A nanobody against the phosphocarrier protein HPr

The starting design is a 119-residue nanobody that lies across helices and neighbouring loops of HPr, a small bacterial protein that relays phosphate during sugar uptake. Every structure and every verdict on binding here comes from computation, with nothing measured.

Target sequence: MQKAKVEVINNAGLHARAASKLVELTSTYSSDIQIGHDKMVDGKSILSLMMLAAVKGTELNVEVDGGDEKHAITSIIALINDKFGEDE

Starting binder sequence: EVQLVESGGGLVQPGRSLTLSCAASGFTVEGAEMGWYRQAPGKQRELVAAIRGSIPAYADSVKGRFTISRDNAKNSIYLQMNSLRPEDTALYYCARQASGKSEYKAMVWGQGTQVTVSS

Here is the predicted structure of the unmutated complex.
Amino acid sequence: MQKAKVEVINNAGLHARAASKLVELTSTYSSDIQIGHDKMVDGKSILSLMMLAAVKGTELNVEVDGGDEKHAITSIIALINDKFGEDE
Amino acid sequence: EVQLVESGGGLVQPGRSLTLSCAASGFTVEGAEMGWYRQAPGKQRELVAAIRGSIPAYADSVKGRFTISRDNAKNSIYLQMNSLRPEDTALYYCARQASGKSEYKAMVWGQGTQVTVSS
């Protein structure tokens, strides 16, 4: 199992576009992925991720368990730090 | 086996309405997380709306204008699009979402239906 904390730094936070980018990434891994700040949710479910309502400044916990867990958590952290591919 | 077939796209004027339909086969929509996505030329595909059970979610750009719904008897989902704008022009895809907790490990996509909003 890999665990990490990462801050949401894009202005819009974990909104529909950001959540779509995250699910597009997480769905490529076989590992079990959990993401959250108060409650952990399925990191492959678009509805669950949007319901987190993570705004800019929210610290997310990421937990990944599986054969590709190291690549998955590294990629997830990189995407979030890249503002989910957003300019701001 | 598993298929999603979108319909209802077309050319409409700004301010008008359009209803998209997605008929599913090979699985039951009631037990799935379903979504509508769109892709405009030169842009990345983006979520428009999703539904699981009775709970919908929407992109900010469509809130108040679009409504996702599910008809379990017809094994279908719909997207009611009101107050259409030129920026809604895109190829609209129906999707069954992936989930780590279910047998649905991969996204399933339809072929897409074109919506063009132009004067």

Residues are numbered sequentially along each chain, not by an antibody scheme. In CDR1, the binder's Glu33 hydrogen-bonds to target Ser45 and the backbone of target Ile46 and Leu47. In CDR2, Ala50 and Arg52 rest against target Leu47, Arg52 also bonds to target Ser45, and Ala57 meets target Met50. In CDR3, Gln97 lies against target Ile46 and Ala98 against target Ser27, while Ser99 and the backbone of Gly100 bond to target Asp42. The framework takes part too: Gln44 bonds to target Lys21, Glu46 forms a salt bridge with target Arg17, and the binder's own Leu47 touches target Ile46.

Once Q97S is made in CDR3, binding is expected to increase greatly relative to the start. Glutamine leaned on target Ile46, whereas the shorter serine hydrogen-bonds to the backbone of target Lys44. Binder Ser99 settles against target Lys44 and Ser45, and binder Arg45 gains a salt bridge with target Glu24. In exchange, binder Glu33 loses its bond to the target Leu47 backbone and binder Ala57 leaves target Met50. A small side chain may let the loop seat more closely. This variant becomes the running best.

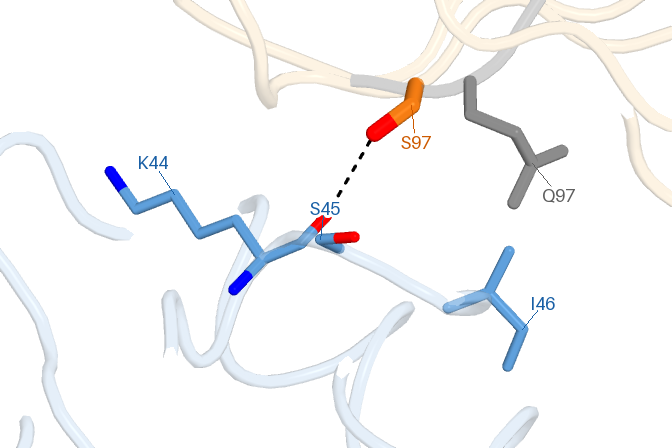
Q97S beside target Lys44, Ser45 and Ile46, with the old side chain gray, the new one orange and the target's residues blue. In every panel, a dashed line is a polar contact in that particular model; a bond that most other predictions lack is treated as absent in the text.

Predicted affinity following M107T, also in CDR3, turns out lower. Methionine stretches across Val23, Glu24 and Ser27 on a target helix, while threonine only grazes Ser27. Binder Trp109 also loses target Glu24, and the return of the contacts that binder Glu33 and Ala57 had just given up does not compensate. The short, branched threonine probably lacks the reach to cover this surface, so Met107 stays.

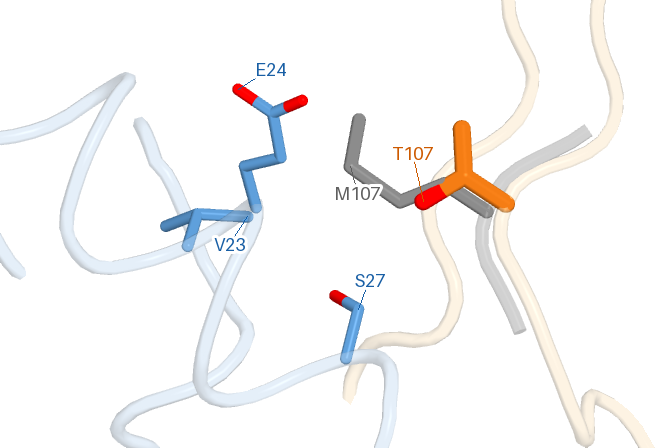
M107T beside target Val23, Glu24 and Ser27.

With E33Y and R52Y together, the modelled binder appears to hold the target far less tightly. Binder Glu33 had been bonded to target Ser45 and the Ile46 backbone, and binder Arg52 lightly touched target Leu47. The double variant cannot be placed reliably, so its contacts are unknown. Losing the glutamate's bonds is a plausible cause, but this variant cannot separate the swaps. Neither is kept.

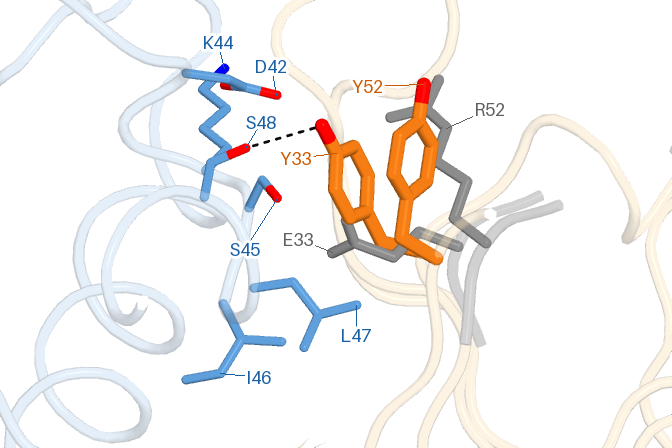
E33Y and R52Y with target Asp42, Lys44, Ser45, Ile46, Leu47 and Ser48.

Versus the running best, A57L in CDR2 is predicted to bind better. Alanine only brushed target Leu47, but leucine extends to target Met50 and Met51. Methionines offer a pliable, oily surface, and covering it may outweigh the accompanying losses: binder Leu47 comes away from target Met50, and binder Ala50 from target Leu47. The running best now carries Q97S and A57L.

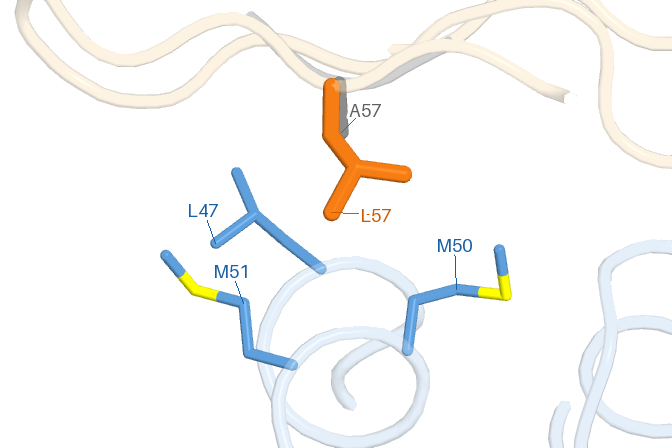
A57L beside target Leu47, Met50 and Met51.

For R52G with L57F, the computed verdict is a steep decline from the running best. Binder Arg52 made only glancing contact with target Ser45 and Leu47, and glycine keeps just the latter. Phenylalanine holds target Met50 but loses Met51. Binder Ala50 regains target Leu47, while binder Met107 slips off target Glu24. These modest changes hardly explain so large a drop, and neither swap can be blamed alone. Both are set aside.

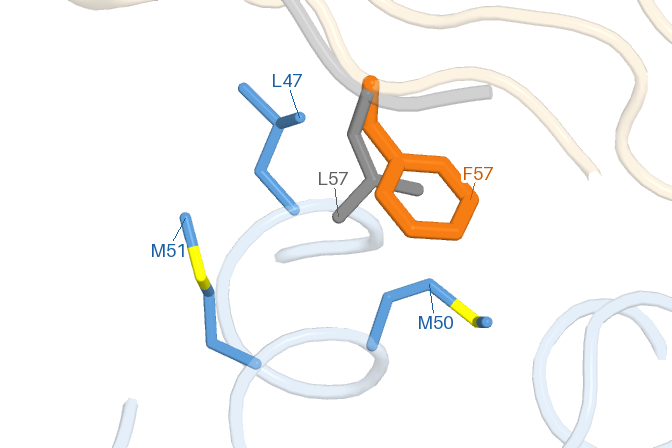
L57F beside target Leu47, Met50 and Met51.

The A98Y variant, going by the prediction, probably binds much less strongly. Both alanine and tyrosine lie against target Lys44, so the visible differences are elsewhere. The flanking binder residues Ser97 and Ser99 lose their hold on that lysine, and binder Gln44 parts from target Lys21. The bulky ring may push this stretch of CDR3 out of position. Ala98 is retained.

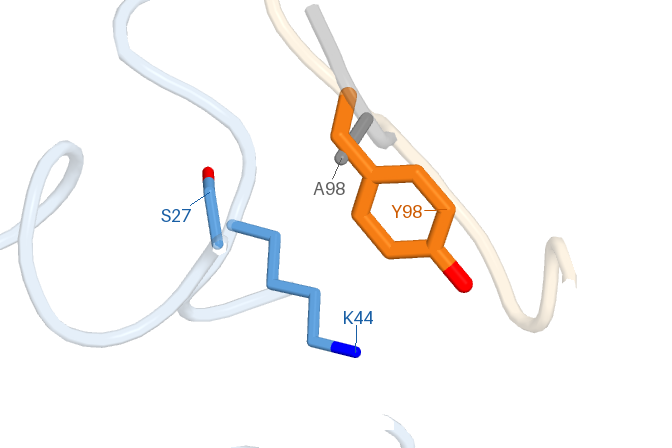
A98Y beside target Ser27 and Lys44.

When L57D is considered, binding is expected to stay about level with the running best. Aspartate gives up leucine's contact with the target's methionine pair and merely skims target Leu47 and Met50. Meanwhile, binder Leu47 returns to target Met50 and binder Ala50 to target Leu47, which may make up the difference. Those contacts also existed with alanine at 57, however, so they do not fully explain the tie. A hydrophobic side chain is evidently not essential here. With no gain from the swap, Leu57 stays.

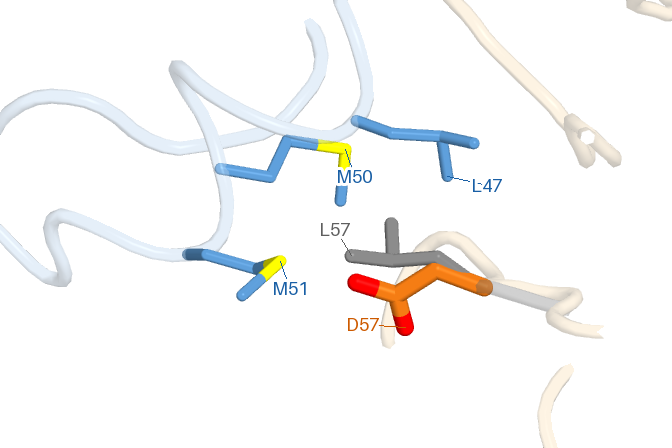
L57D beside target Leu47, Met50 and Met51.

Computed affinity after E33P and M107D comes out far lower. No trustworthy placement emerges for this variant. Proline cannot supply the glutamate's hydrogen bonds to target Ser45 and the Ile46 backbone. Aspartate would put a short, negative side chain where methionine covered target Val23, Ser27 and the likewise negative Glu24. Either swap could be harmful, and both are dropped.

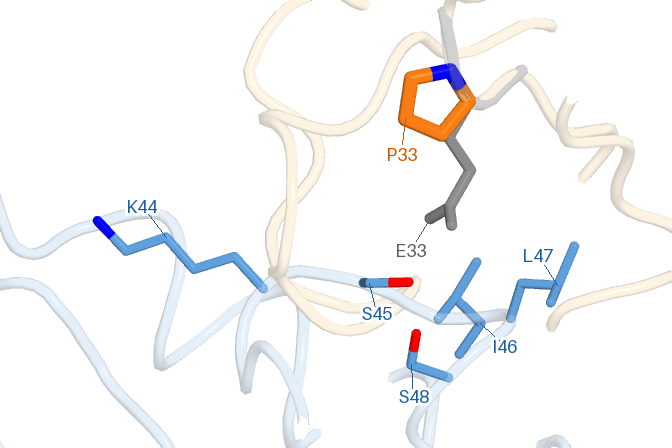
E33P, with the variant laid onto the earlier design's pose, beside target Lys44, Ser45, Ile46, Leu47 and Ser48.

With L57V and M107H, the binder is predicted to bind less tightly. Valine keeps target Met50 and Met51 and adds target Leu47. Histidine, though, makes only faint contact with target Val23 and Ser27, where methionine lay along the helix. Binder Gln44 also loses target Lys21, and binder Ser97 its bond to target Lys44. The resemblance to M107T makes histidine the likelier cause, although it is not tested alone. The running best is unchanged.

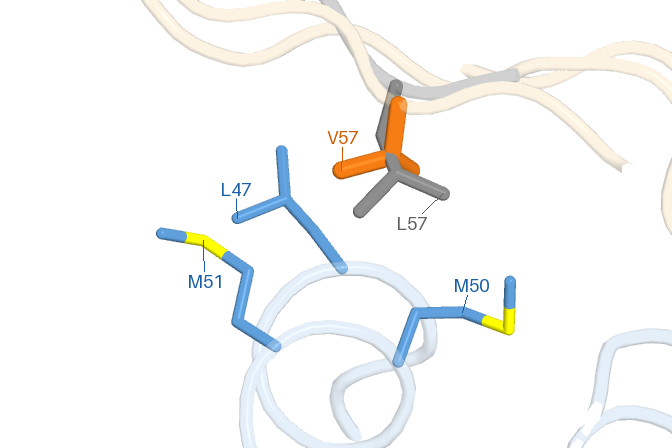
L57V beside target Leu47, Met50 and Met51.

Against the running best, A98G binds far worse in the model. Without alanine's methyl group, firm contact with target Lys44 fades to a light touch on that residue and target Ser27, and binder Met107 loses target Glu24. Glycine also makes a loop more flexible, which can raise the cost of ordering it. Together with A98Y, this suggests that the site suits a small side chain better than a large one or none. Alanine remains.

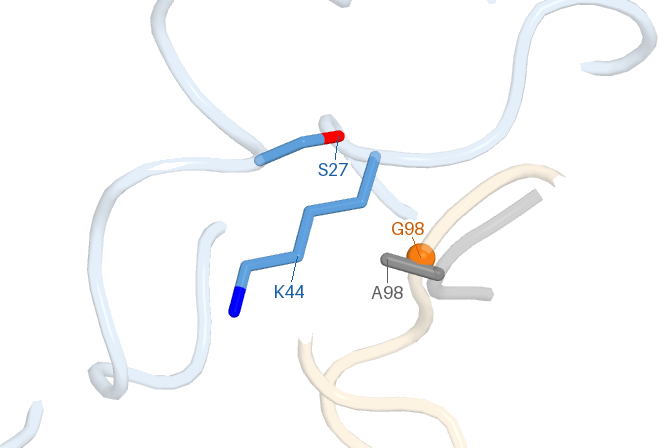
A98G beside target Ser27 and Lys44.

For E33L, the affinity prediction is a large fall from the running best. The variant has no dependable bound arrangement, and here the change at binder position 33 stands alone. Leucine is roughly glutamate's size, but its side chain cannot accept hydrogen bonds from target Ser45 or the Ile46 backbone. Target Ile46 begins a helix, where exposed backbone NH groups typically welcome a carboxylate. That match probably anchors the binder, and Glu33 is kept.

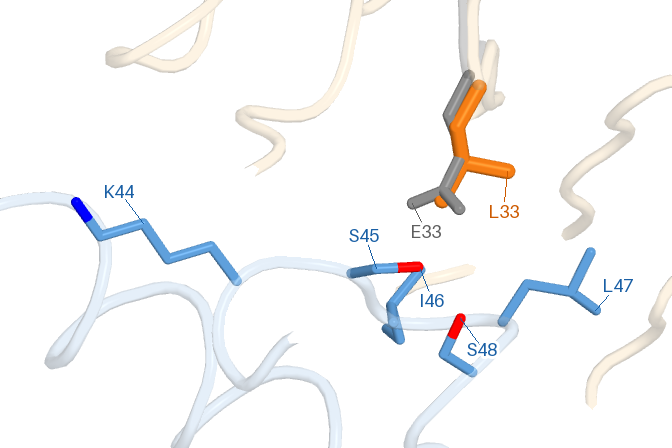
E33L beside target Lys44, Ser45, Ile46, Leu47 and Ser48.

The S97F variant is expected to bind much less strongly. Phenylalanine trades serine's bond to the target Lys44 backbone for contact with target Val23 and Ile46. Binder Glu33 and Tyr37 pick up contacts, but binder Gln44 and Glu46 no longer nestle against target Lys21 and Arg17, and the binder Leu47 backbone loses a bond to target Ser20. Since glutamine also fared far worse than serine, bulk here may disturb how the whole binder sits. Ser97 stays.

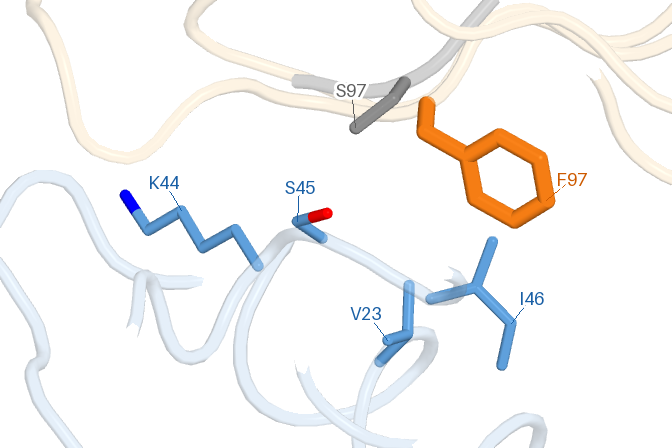
S97F beside target Val23, Lys44, Ser45 and Ile46.

Once E33F is introduced, predicted binding decreases sharply relative to the running best. The binder's position on the target again becomes too uncertain to read. A ring might seem suited to nearby target Leu47, but it cannot replace the bonds to target Ser45 and the Ile46 backbone. This agrees with every other variant lacking binder Glu33, and the swap is discarded.

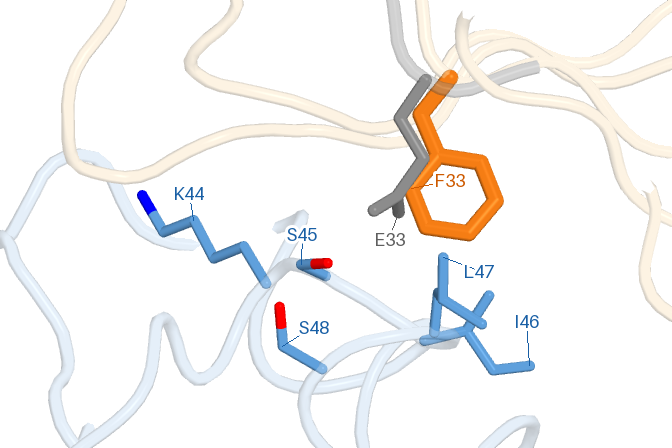
E33F beside target Lys44, Ser45, Ile46, Leu47 and Ser48.

Modelled affinity following R52T and L57F proves far lower. Threonine sits closer to target Leu47 than arginine did, and phenylalanine touches target Leu47 and Met50 but gives up Met51. Farther away, binder Ser97 and Ser99 lose target Lys44, and binder Met107 loses target Glu24. Both variants containing Phe57 also remove binder Arg52, so the cost of the ring cannot be separated from that of losing the arginine. Neither swap is carried forward.

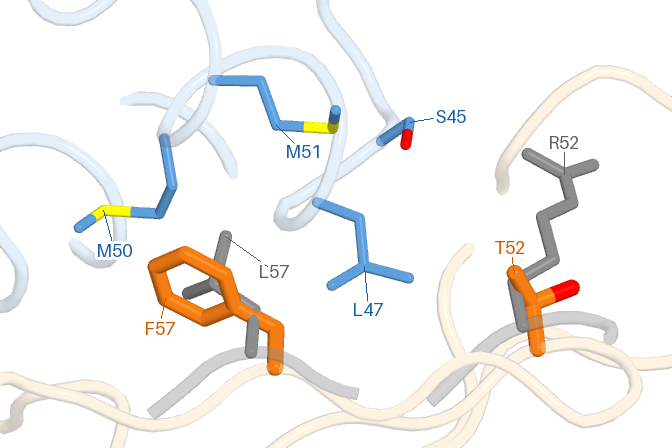
L57F and R52T beside target Ser45, Leu47, Met50 and Met51.

With L57Y, the binder appears in the prediction to bind less tightly. Tyrosine rests on target Leu47 and Met50, where leucine covered target Met50 and Met51, and no other contacts change. Losing Met51 cannot be the whole reason, because aspartate lost it without penalty. A large, rigid ring may simply fit this surface less well. Leu57 is retained.

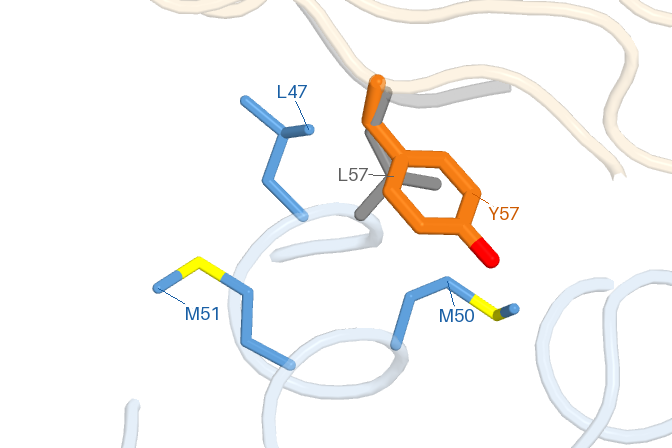
L57Y beside target Leu47, Met50 and Met51.

Compared with the running best, I55L with G100S is predicted to bind better. In CDR2, isoleucine scarcely reached target Leu47, whereas leucine lies against target Leu47 and Met51. In CDR3, glycine only grazed target Asp42. Serine bonds to it through both side chain and backbone, bonds to the target Ile33 backbone, and touches target Asp32. Binder Lys101 gains a salt bridge with that same Asp32, and binder Arg52 closes on target Leu47, although binder Ser97 loses its bond to target Lys44 and binder Ser99 leaves target Lys44 and Ser45. Both swaps look chemically apt, and neither can take sole credit. Both are kept.

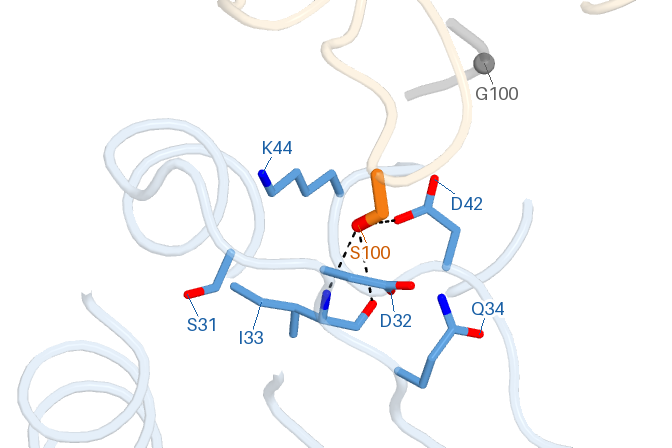
G100S, with the old binder laid onto the new pose, beside target Ser31, Asp32, Ile33, Gln34, Asp42 and Lys44.

The best design overall carries I55L, A57L, Q97S and G100S. It is predicted to bind far better than the start, and its interface is modelled with confidence.

Final binder sequence: EVQLVESGGGLVQPGRSLTLSCAASGFTVEGAEMGWYRQAPGKQRELVAAIRGSLPLYADSVKGRFTISRDNAKNSIYLQMNSLRPEDTALYYCARSASSKSEYKAMVWGQGTQVTVSS

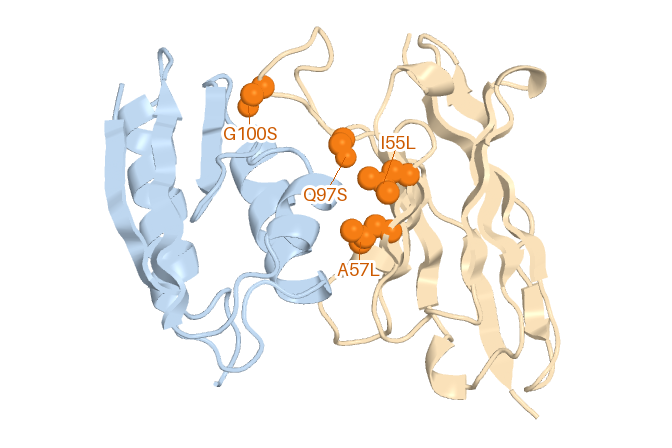
The whole final complex, with the target pale blue, the binder pale orange and the side chains that differ from the start as orange spheres.

The predictions favor a binder with glutamate at position 33, hydrogen-bonded to target Ser45 and the start of the adjoining helix. Every variant that replaces it loses a reliable fit. Over the target's oily patch of Leu47, Met50 and Met51, the favored design has leucines at 55 and 57. Aspartate is tolerated at 57, but aromatic rings there are best avoided. Binder Arg52 is worth keeping, though it is only ever replaced alongside another swap.

In CDR3, the predictions favor serine at 97, perhaps mainly for its size, since its hydrogen bond is absent from the final design. They favor alanine at 98 over both glycine and tyrosine. Polar Ser99, Ser100 and Lys101 suit the target's acidic Asp42 and Asp32, with the caveat that Ser100 and Leu55 are supported only as a pair. At binder position 107, a long, flexible methionine over target Val23 and Ser27 is preferred to the polar replacements tried. The framework, never varied, completes the interface, with binder Arg45 and Glu46 pairing with target Glu24 and Arg17. Above all, the predictions argue against trading the polar anchor at 33 for hydrophobic bulk, or crowding positions 97 and 98 with large side chains.